# Mutating a nanobody against a polymerase beta nucleotidyltransferase domain-containing protein

The target is a polymerase beta nucleotidyltransferase domain-containing protein from Chloroflexota.

Target sequence: MKTALHLTPAELEVYRRAALVPVKRARSEIRARRLRAWRAARKAAKILKTEFGAKRVAVFGSLIHPALFHEKSDIDLAVWGLDGRTYFKAVSVLLDIDPVISVDLVAMEDARPALRKRIADCGM

Starting nanobody, numbered sequentially along the chain: QVQLQESGGGLVQAGGSLRLSCAASGRSISGYSVGWYRQAPGKERELVATIGSNGNTAYADSVRGRFTIARDNAKNTVYLQMNSLNPEDTAVYYCNALLRDDELPKHYDYWGQGTQVTVSS

Folding the sequences together gives this model.
């Protein structure tokens, strides 16, 4: 539920005059990185499904939690249906998904129970 | 066609360092992802470290912070610097060069012959 807060023109001008440009620029850059990360994640998921035979791919970690996503955040992907050799080949291919943003690929068949629970609770 | 030759393996005491080299011939490896794998007796071959064509790297958890992969495209060579070695690092180490075709769902990969690393306690 969202509660609307009505600010007077003077109160609004105080916020604007605070001139948090460095903070707004940093937040804008983080939003831009997050959008770029989502594009790379979708491309990686397509590669995993179409080229490596993955049965399912899910995003987890900071990419699905905007408050935790920051300027050095990576893409966390969970994948089902890859054997060990295929998984390693996929890791190597995904290194080039983006010049700056890295992919951390977790094979769910080998994931520890705590990580599996975290992905199930929060993955998309 | 790419041919890969590993070198730099040998016997080293625990805590020591080795530098493996993977020299490529036949074609430039600048467009390839190059990885180091290892296989200990009785175990399956596993990824140790890999470096993409753009220089991004990935490491197995067991070697993170101890091993460093680097590429020198001018020498057509990839290196694995191995520090703080322990007996569990004993294995045959293999180099792999991997090229993905953007147009087709086809991957080309090449393997070296392997080099033995033995870490004594």
């Amino acid at each position: 539920m969202k509660t609307a807060l009505h600010l007077t023109p003077a109160e609004l001008e105080v916020y604007r005059r605070a001139a948090l440009v460095p903070v707004k620029r940093a937040r804008s850059e983080i939003r831009a990185r997050r959008l770029r990360a989502w594009r790379a994640a979708r491309k990686a998921a397509k590669i995993l499904k179409t080229e490596f035979g993955a049965k399912r791919v899910a995003v987890f970690g900071s990419l699905i939690h905007p408050a935790l996503f920051h300027e050095k955040s990576d893409i966390d992907l969970a994948v089902w249906g890859l054997d060990g050799r295929t998984y390693f080949k996929a890791v190597s291919v995904l290194l080039d998904i983006d010049p700056v943003i890295s992919v951390d690929l977790v094979a769910m068949e080998d994931a520890r129970p705590a990580l599996r629970k975290r992905i199930a609770d929060c993955g998309m | 066609q790419v041919q890969l030759q590993e070198s730099g393996g040998g016997l080293v005491q625990a805590g020591g360092s080795l530098r493996l080299s993977c020299a490529a011939s036949g074609r430039s490896i600048s467009g390839y992802s190059v990885g180091w794998y290892r296989q200990a007796p009785g175990k399956e071959r596993e990824l140790v470290a890999t470096i993409g064509s753009n220089g991004n790297t990935a490491y197995a958890d067991s070697v993170r912070g101890r091993f460093t992969i680097a590429r020198d495209n001018a020498k057509n060579t990839v290196y694995l610097q191995m520090n703080s070695l322990n007996p569990e690092d004993t294995a045959v180490y293999y180099c792999n060069a991997l090229l993905r075709d953007d147009e087709l769902p086809k991957h080309y990969d090449y393997w070296g012959q392997g080099t033995q690393v033995t870490v004594s306690s």

All structures and binding outcomes here are computed rather than measured, so experiments might show something different.

## Round 1

Is binding to the target enhanced by the binder's Ser33His/Ser53Pro/Ala58Leu/Pro105Asn variant?

Prediction: No, it is greatly diminished. Binder Ser33 and Ser53 start out hydrogen-bonded to target Ser92 and Asp96, respectively. Bulky histidine and proline, which cannot donate a hydrogen bond, may disrupt these links, but the variant has no reliable bound structure.

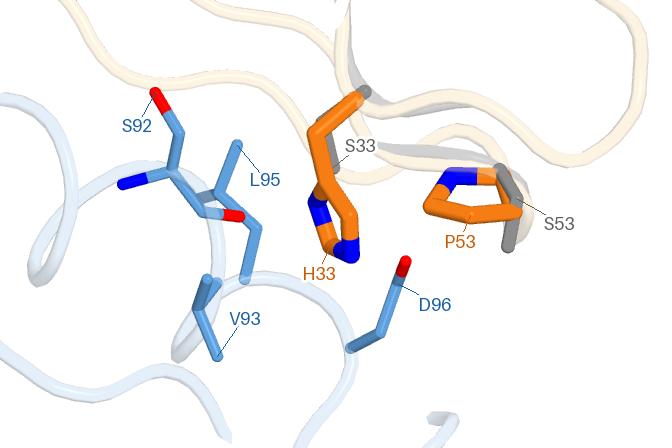
Ser33His and Ser53Pro overlaid on the earlier pose, with old side chains gray, new ones orange and target residues, including Ser92 and Asp96, blue. Only one of the repeated predictions is pictured each time, with dashes for its possible hydrogen bonds; the text goes by what most predictions agree on, which may be fewer bonds.

## Round 2

Is binding impaired by Ser33Ala/Ala58Gly/Leu98Tyr/Arg100Glu?

Prediction: Yes, severely. Binder Arg100 forms a salt bridge with target Glu51, so glutamate would replace attraction with repulsion. That is one possible cause among several in a variant that cannot be placed with confidence.

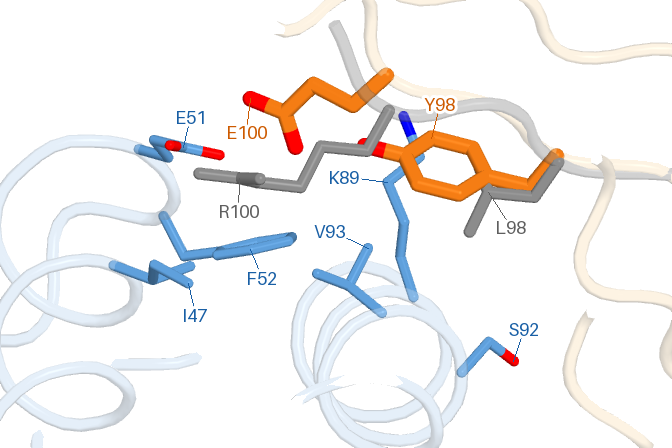
Arg100Glu and Leu98Tyr overlaid on the earlier pose, near target Glu51 and Lys89.

## Round 3

Does Thr50Trp/Ile51Leu/Gly52Arg/Leu98Met leave the binder's affinity intact?

Prediction: No, affinity drops sharply. Binder Thr50 hydrogen-bonds to target Ser92 and rests against Leu95, which binder Gly52 grazes. No convincing complex emerges, perhaps because tryptophan and arginine need too much room beside this helix.

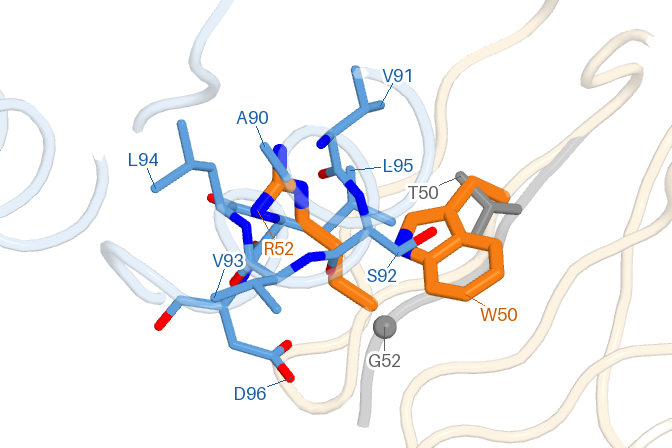
Thr50Trp and Gly52Arg overlaid on the earlier pose, near target Ser92, Leu95 and Asp96.

## Round 4

Is Gly52Ser/Ser53Gly/Arg100Leu/Pro105Ile worth making?

Prediction: Probably not; binding falls steeply. The mutations remove the binder hydroxyl that bonds to target Asp96 and the charge that pairs with target Glu51. Either loss could matter, though the new contacts are uncertain.

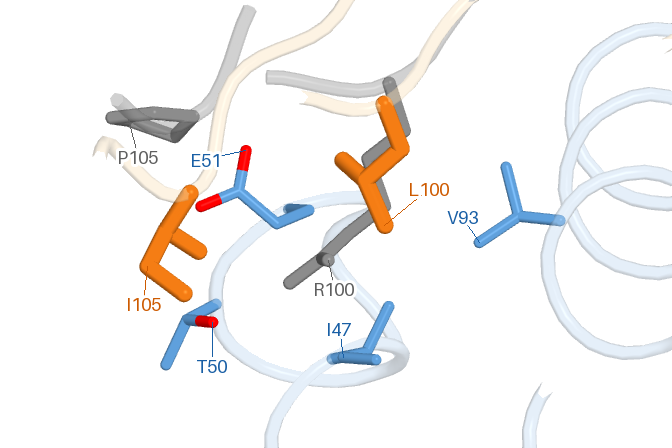
Arg100Leu and Pro105Ile with target Ile47, Thr50, Glu51 and Val93.

## Round 5

Should Ser33Ala/Gly52Asn/His107Lys/Asp109Val be avoided?

Prediction: Yes, binding drops heavily. Binder His107 hydrogen-bonds to target Glu51 and lies against Phe52 and Lys89. Lysine may fit worse than the ring and repel target Lys89, but there is no dependable structure, and the other mutations could contribute.

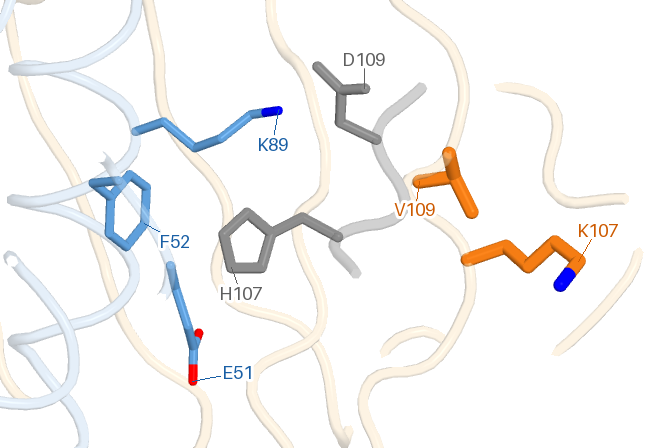
His107Lys and Asp109Val overlaid on the earlier pose, near target Glu51, Phe52 and Lys89.

## Round 6

Is binding enhanced by the Asn56His/Pro105Phe variant?

Prediction: Yes, enhanced, and it becomes the running best. In the binder's CDR2 loop, Asn56 hydrogen-bonds to the target backbone at Leu95 and Asp98. His56 bonds at Leu95 and Pro99 and adds packing against target Val100, suggesting that a polar ring suits this loop's exposed backbone and nonpolar side chains.

In CDR3, Pro105 only skims the target, whereas Phe105 lies against its Lys46, Ile47 and Thr50. Binder Ser33 also gains a hydrogen bond to target Asp96, and binder Asp102 a salt bridge to target Lys43. Neither mutation can be credited alone.

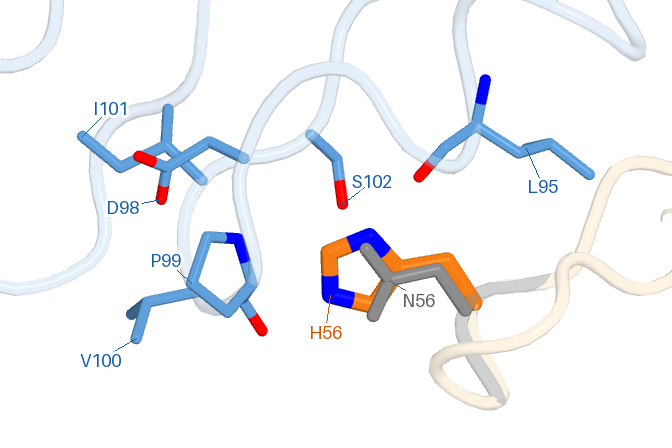
Asn56His with target Leu95, Asp98, Pro99 and Val100.

## Round 7

Is binding impaired by Ser33Ala/Leu98Met?

Prediction: Yes, greatly. Without its hydroxyl, binder position 33 in CDR1 loses its hydrogen bonds to target Ser92 and Asp96. Binder Met98 keeps leucine's contacts with target Lys89 and Val93 and adds Ser92. The lost bonds seem the likelier cause, although contacts also shift elsewhere.

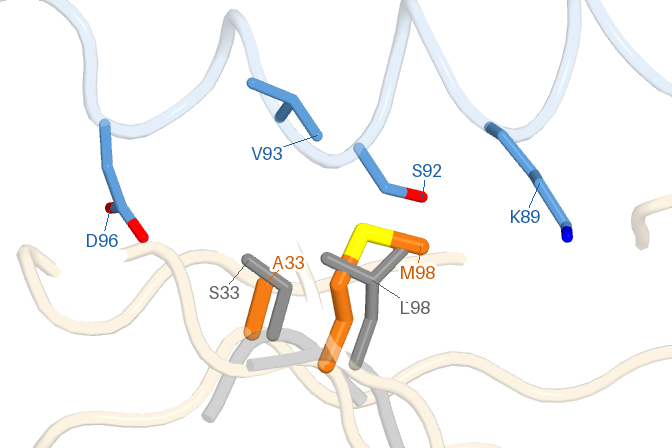
Leu98Met and Ser33Ala with target Lys89, Ser92, Val93 and Asp96.

## Round 8

Does Ser33Glu/Ile51Phe/Ser53Val/Asp102Thr leave affinity intact?

Prediction: No, it falls far below the running best. Both binder serines hydrogen-bond to target Asp96, which glutamate could repel and valine's side chain cannot bond to. Binder Thr102 also lacks the charge that pairs with target Lys43. No trustworthy pose confirms these explanations.

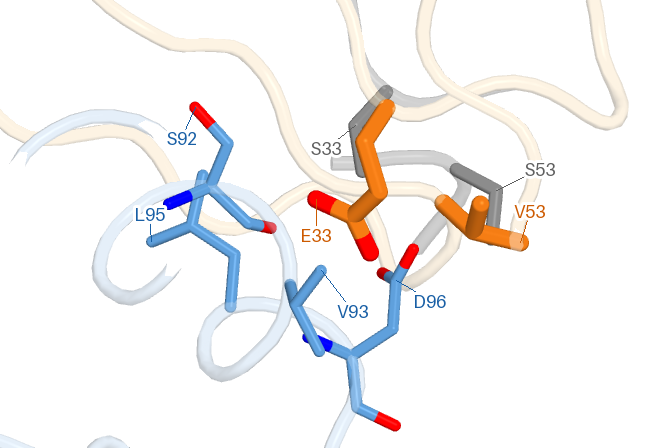
Ser33Glu and Ser53Val overlaid on the earlier pose, near target Ser92 and Asp96.

## Round 9

Would Gly52Val/Leu98Ala/Arg100Phe/Phe105Met be worth it?

Prediction: Probably not; a large loss of binding is expected. Binder Leu98 and Arg100 together cover target Val93. Shrinking one and removing the other's charge plausibly weakens this patch, though the variant's placement is unresolved.

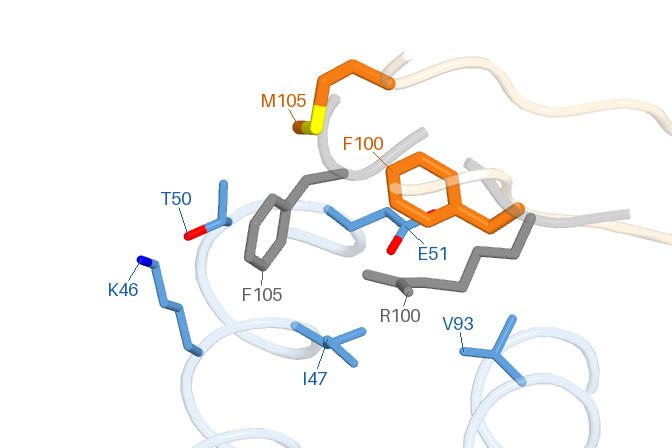
Arg100Phe and Phe105Met overlaid on the earlier pose, near target Ile47, Glu51 and Val93.

## Round 10

Should Leu98His be avoided?

Prediction: Yes, this mutation alone cuts binding sharply. Binder Leu98 nestles against target Lys89 and Val93, while histidine yields no credible complex. The lysine's hydrocarbon stem and the valine probably favor leucine's nonpolar shape over a polar ring.

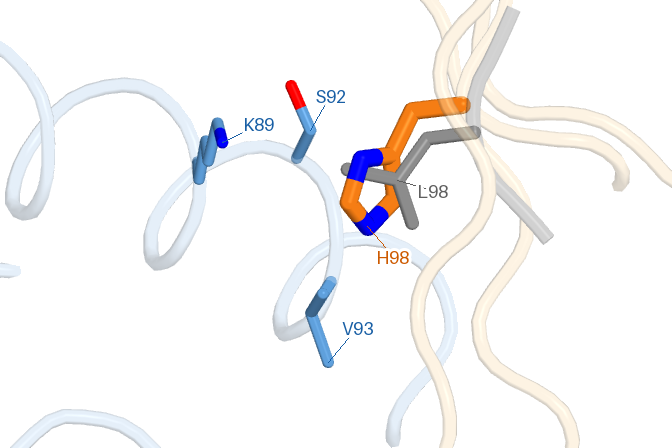
Leu98His with target Lys89, Ser92 and Val93.

## Round 11

Is binding enhanced by Arg100Ile?

Prediction: No, it is much diminished. Binder Arg100 lies along target Ile47 and Val93 while its charged tip pairs with Glu51. Isoleucine offers only nonpolar bulk and gives no reliable pose, suggesting that reach and charge matter here.

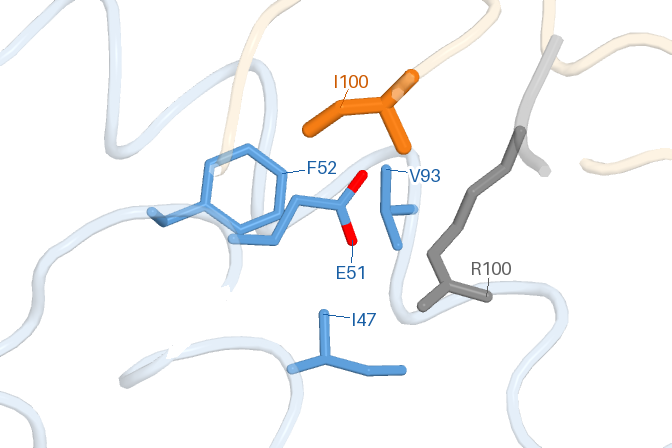
Arg100Ile overlaid on the earlier pose, near target Ile47, Glu51 and Val93.

## Round 12

Is binding impaired by Gly52Ile/Thr57Ser?

Prediction: Yes, severely. Both original binder residues only brush target Leu95, and the variant's pose is uncertain, so contacts explain little. Glycine may let CDR2 approach more closely than a branched side chain allows.

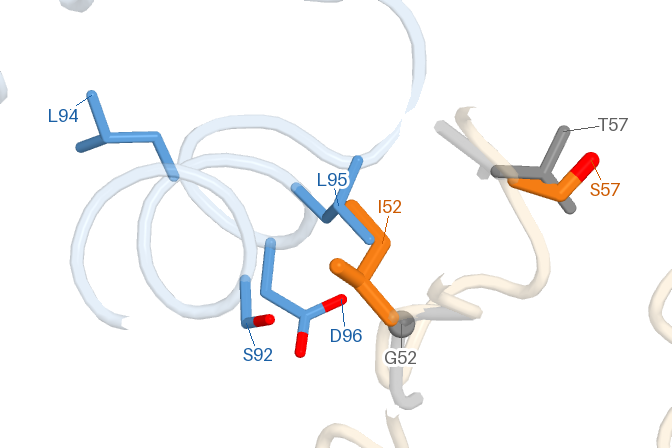
Gly52Ile and Thr57Ser overlaid on the earlier pose, near target Leu95 and Asp96.

## Round 13

Does Asp109Trp leave affinity intact?

Prediction: No, affinity drops steeply. In the running best, binder Asp109 forms a salt bridge with target Lys89. Tryptophan removes the charge and adds bulk, either of which might explain why no convincing complex appears.

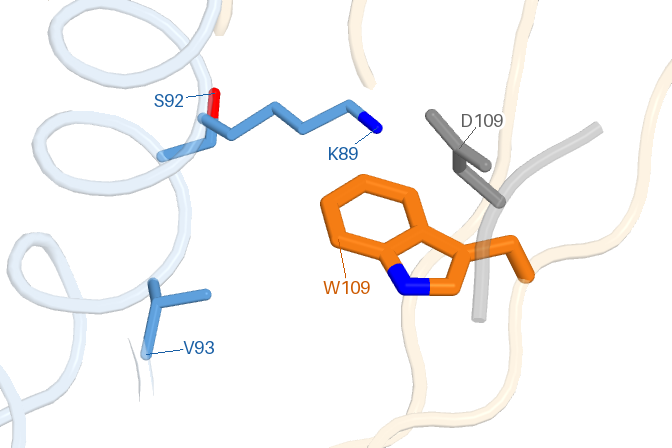
Asp109Trp with target Lys89, Ser92 and Val93.

## Round 14

Is Ser33Ile/Gly52Thr/Asn54Asp/Asp109Gly worthwhile?

Prediction: Probably not; binding is far weaker. Binder Asn54 hydrogen-bonds with target Leu95, Asp96 and Asp98, an acidic setting that could repel aspartate. The binder also loses Ser33's hydroxyl and Asp109's charge. The resulting pose is unclear, and these effects cannot be separated.

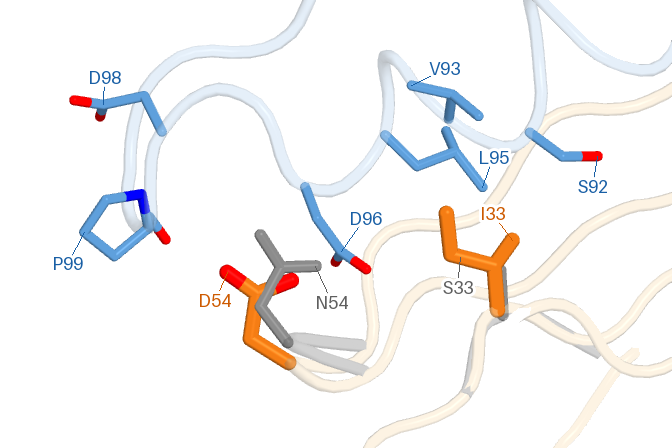
Asn54Asp and Ser33Ile overlaid on the earlier pose, near target Ser92, Asp96 and Asp98.

## Round 15

Should Ser28Thr/Asn54Thr/Asp102Glu/Asp109Glu be avoided?

Prediction: No, it boosts binding, and all four mutations join the running best. Binder Thr54 gives up asparagine's bonds to the target backbone at Leu95 and Asp98 but leans on Pro99, plausibly helped by its methyl group. The longer binder acids keep their charge: Glu102 still pairs with target Lys43, while Glu109 switches from target Lys89 to Arg85. Binder position 28 makes no lasting contact before or after.

Meanwhile, binder His56 trades its bond to target Leu95 for one to Asp98, and binder Phe105 leaves target Lys46 and Ile47 for Glu51. Which change supplies the gain is unknown.

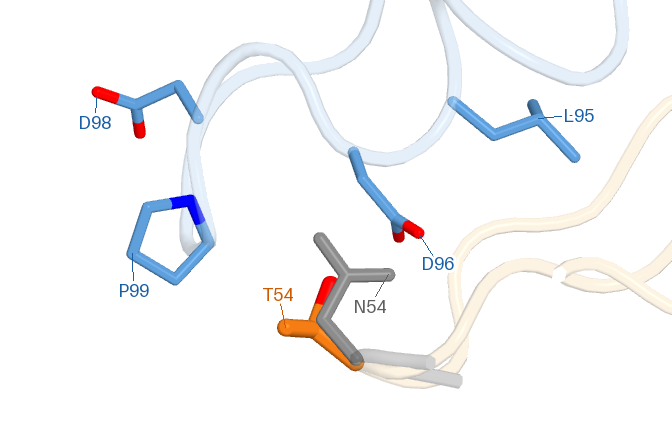
Asn54Thr with target Leu95, Asp96, Asp98 and Pro99.

## Round 16

Is binding enhanced by Ser53Gly/Leu98Ala?

Prediction: No, it is greatly diminished. The binder loses the hydroxyl that bonds to target Asp96 and most of the side chain covering target Lys89 and Val93. Both could contribute, though the variant cannot be positioned reliably.

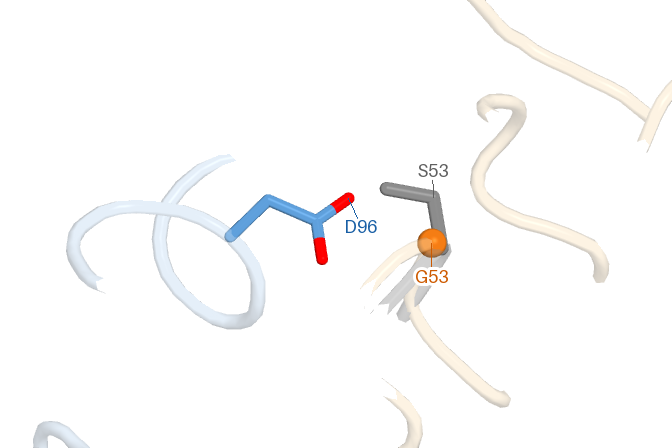
Ser53Gly with target Asp96.

## Round 17

Is binding impaired by Gly52Ile/His56Val?

Prediction: Yes, heavily. Binder His56's backbone bonds and packing around target Pro99 vanish, and the nanobody sits differently, with its Ile52 against target Tyr87 and Asp110 and its Val56 just reaching Asp110. Crowding at position 52, loss of the histidine, or both may displace it.

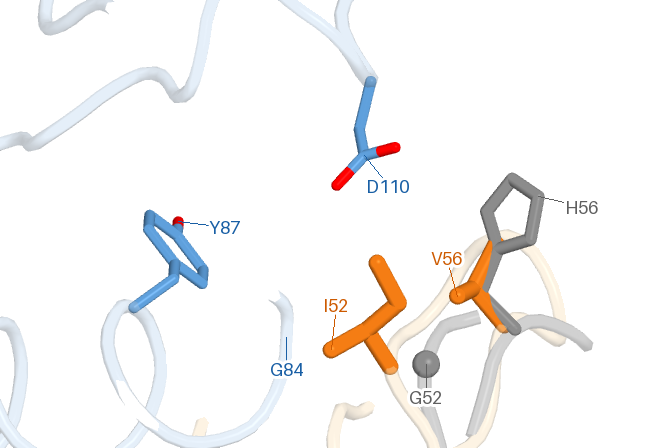
His56Val and Gly52Ile near target Gly84, Tyr87 and Asp110, with the old binder overlaid on the new pose.

## Round 18

Does Phe105Gln leave affinity intact?

Prediction: No, affinity actually increases, and the mutation is kept. Binder Gln105 rests against target Glu51 just as phenylalanine does, while binder Thr54 loses its backbone hydrogen bond to target Asp96. The contacts do not explain the gain, although a polar amide may be a better neighbor for glutamate.

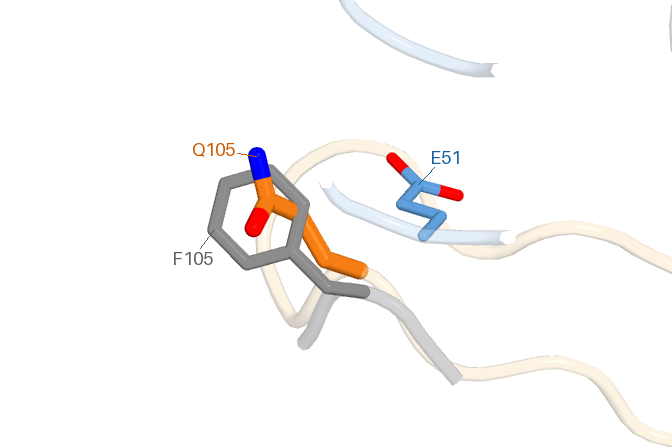
Phe105Gln with target Glu51.

## The final design and what the target wants

The overall best carries Ser28Thr/Asn54Thr/Asn56His/Asp102Glu/Pro105Gln/Asp109Glu. It has a confidently modelled interface and is predicted to bind far better than the start.

Final sequence: QVQLQESGGGLVQAGGSLRLSCAASGRTISGYSVGWYRQAPGKERELVATIGSTGHTAYADSVRGRFTIARDNAKNTVYLQMNSLNPEDTAVYYCNALLRDEELQKHYEYWGQGTQVTVSS

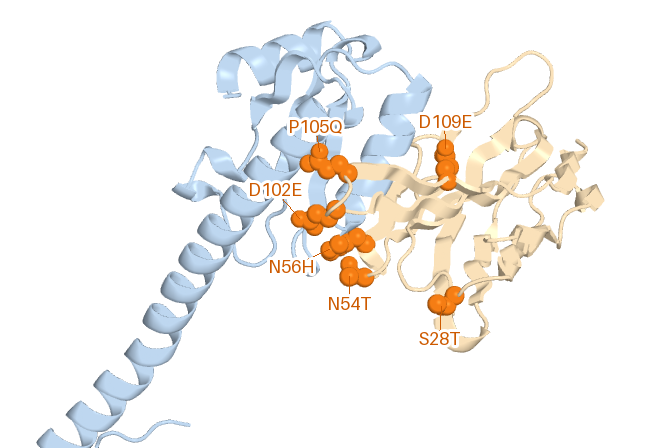
The final complex, with the target pale blue, the binder pale orange and side chains that differ from the start as orange spheres.

The predictions favor small hydroxyl side chains at binder positions 33, 50 and 53 to bond with target Ser92 and Asp96. For packing, they favor binder Leu98 against target Lys89 and Val93, and binder His56 and Thr54 around target Pro99. Binder His107 links target Glu51 and Lys89, with glutamine preferred to phenylalanine at nearby position 105. The binder's framework residues Tyr37, Glu46 and Leu47 cover target Phe88 but are never varied.

They also favor complementary charges: binder Arg100 facing target Glu51, and acids at binder positions 102 and 109 facing target Lys43 and Arg85.

The clearest mutations to avoid are Leu98His, Arg100Ile and Asp109Trp, each predicted to weaken binding greatly on its own. Every variant replacing binder Ser33, Gly52 or Ser53 also fares far worse, so the predictions favor keeping these small residues, although none is mutated alone.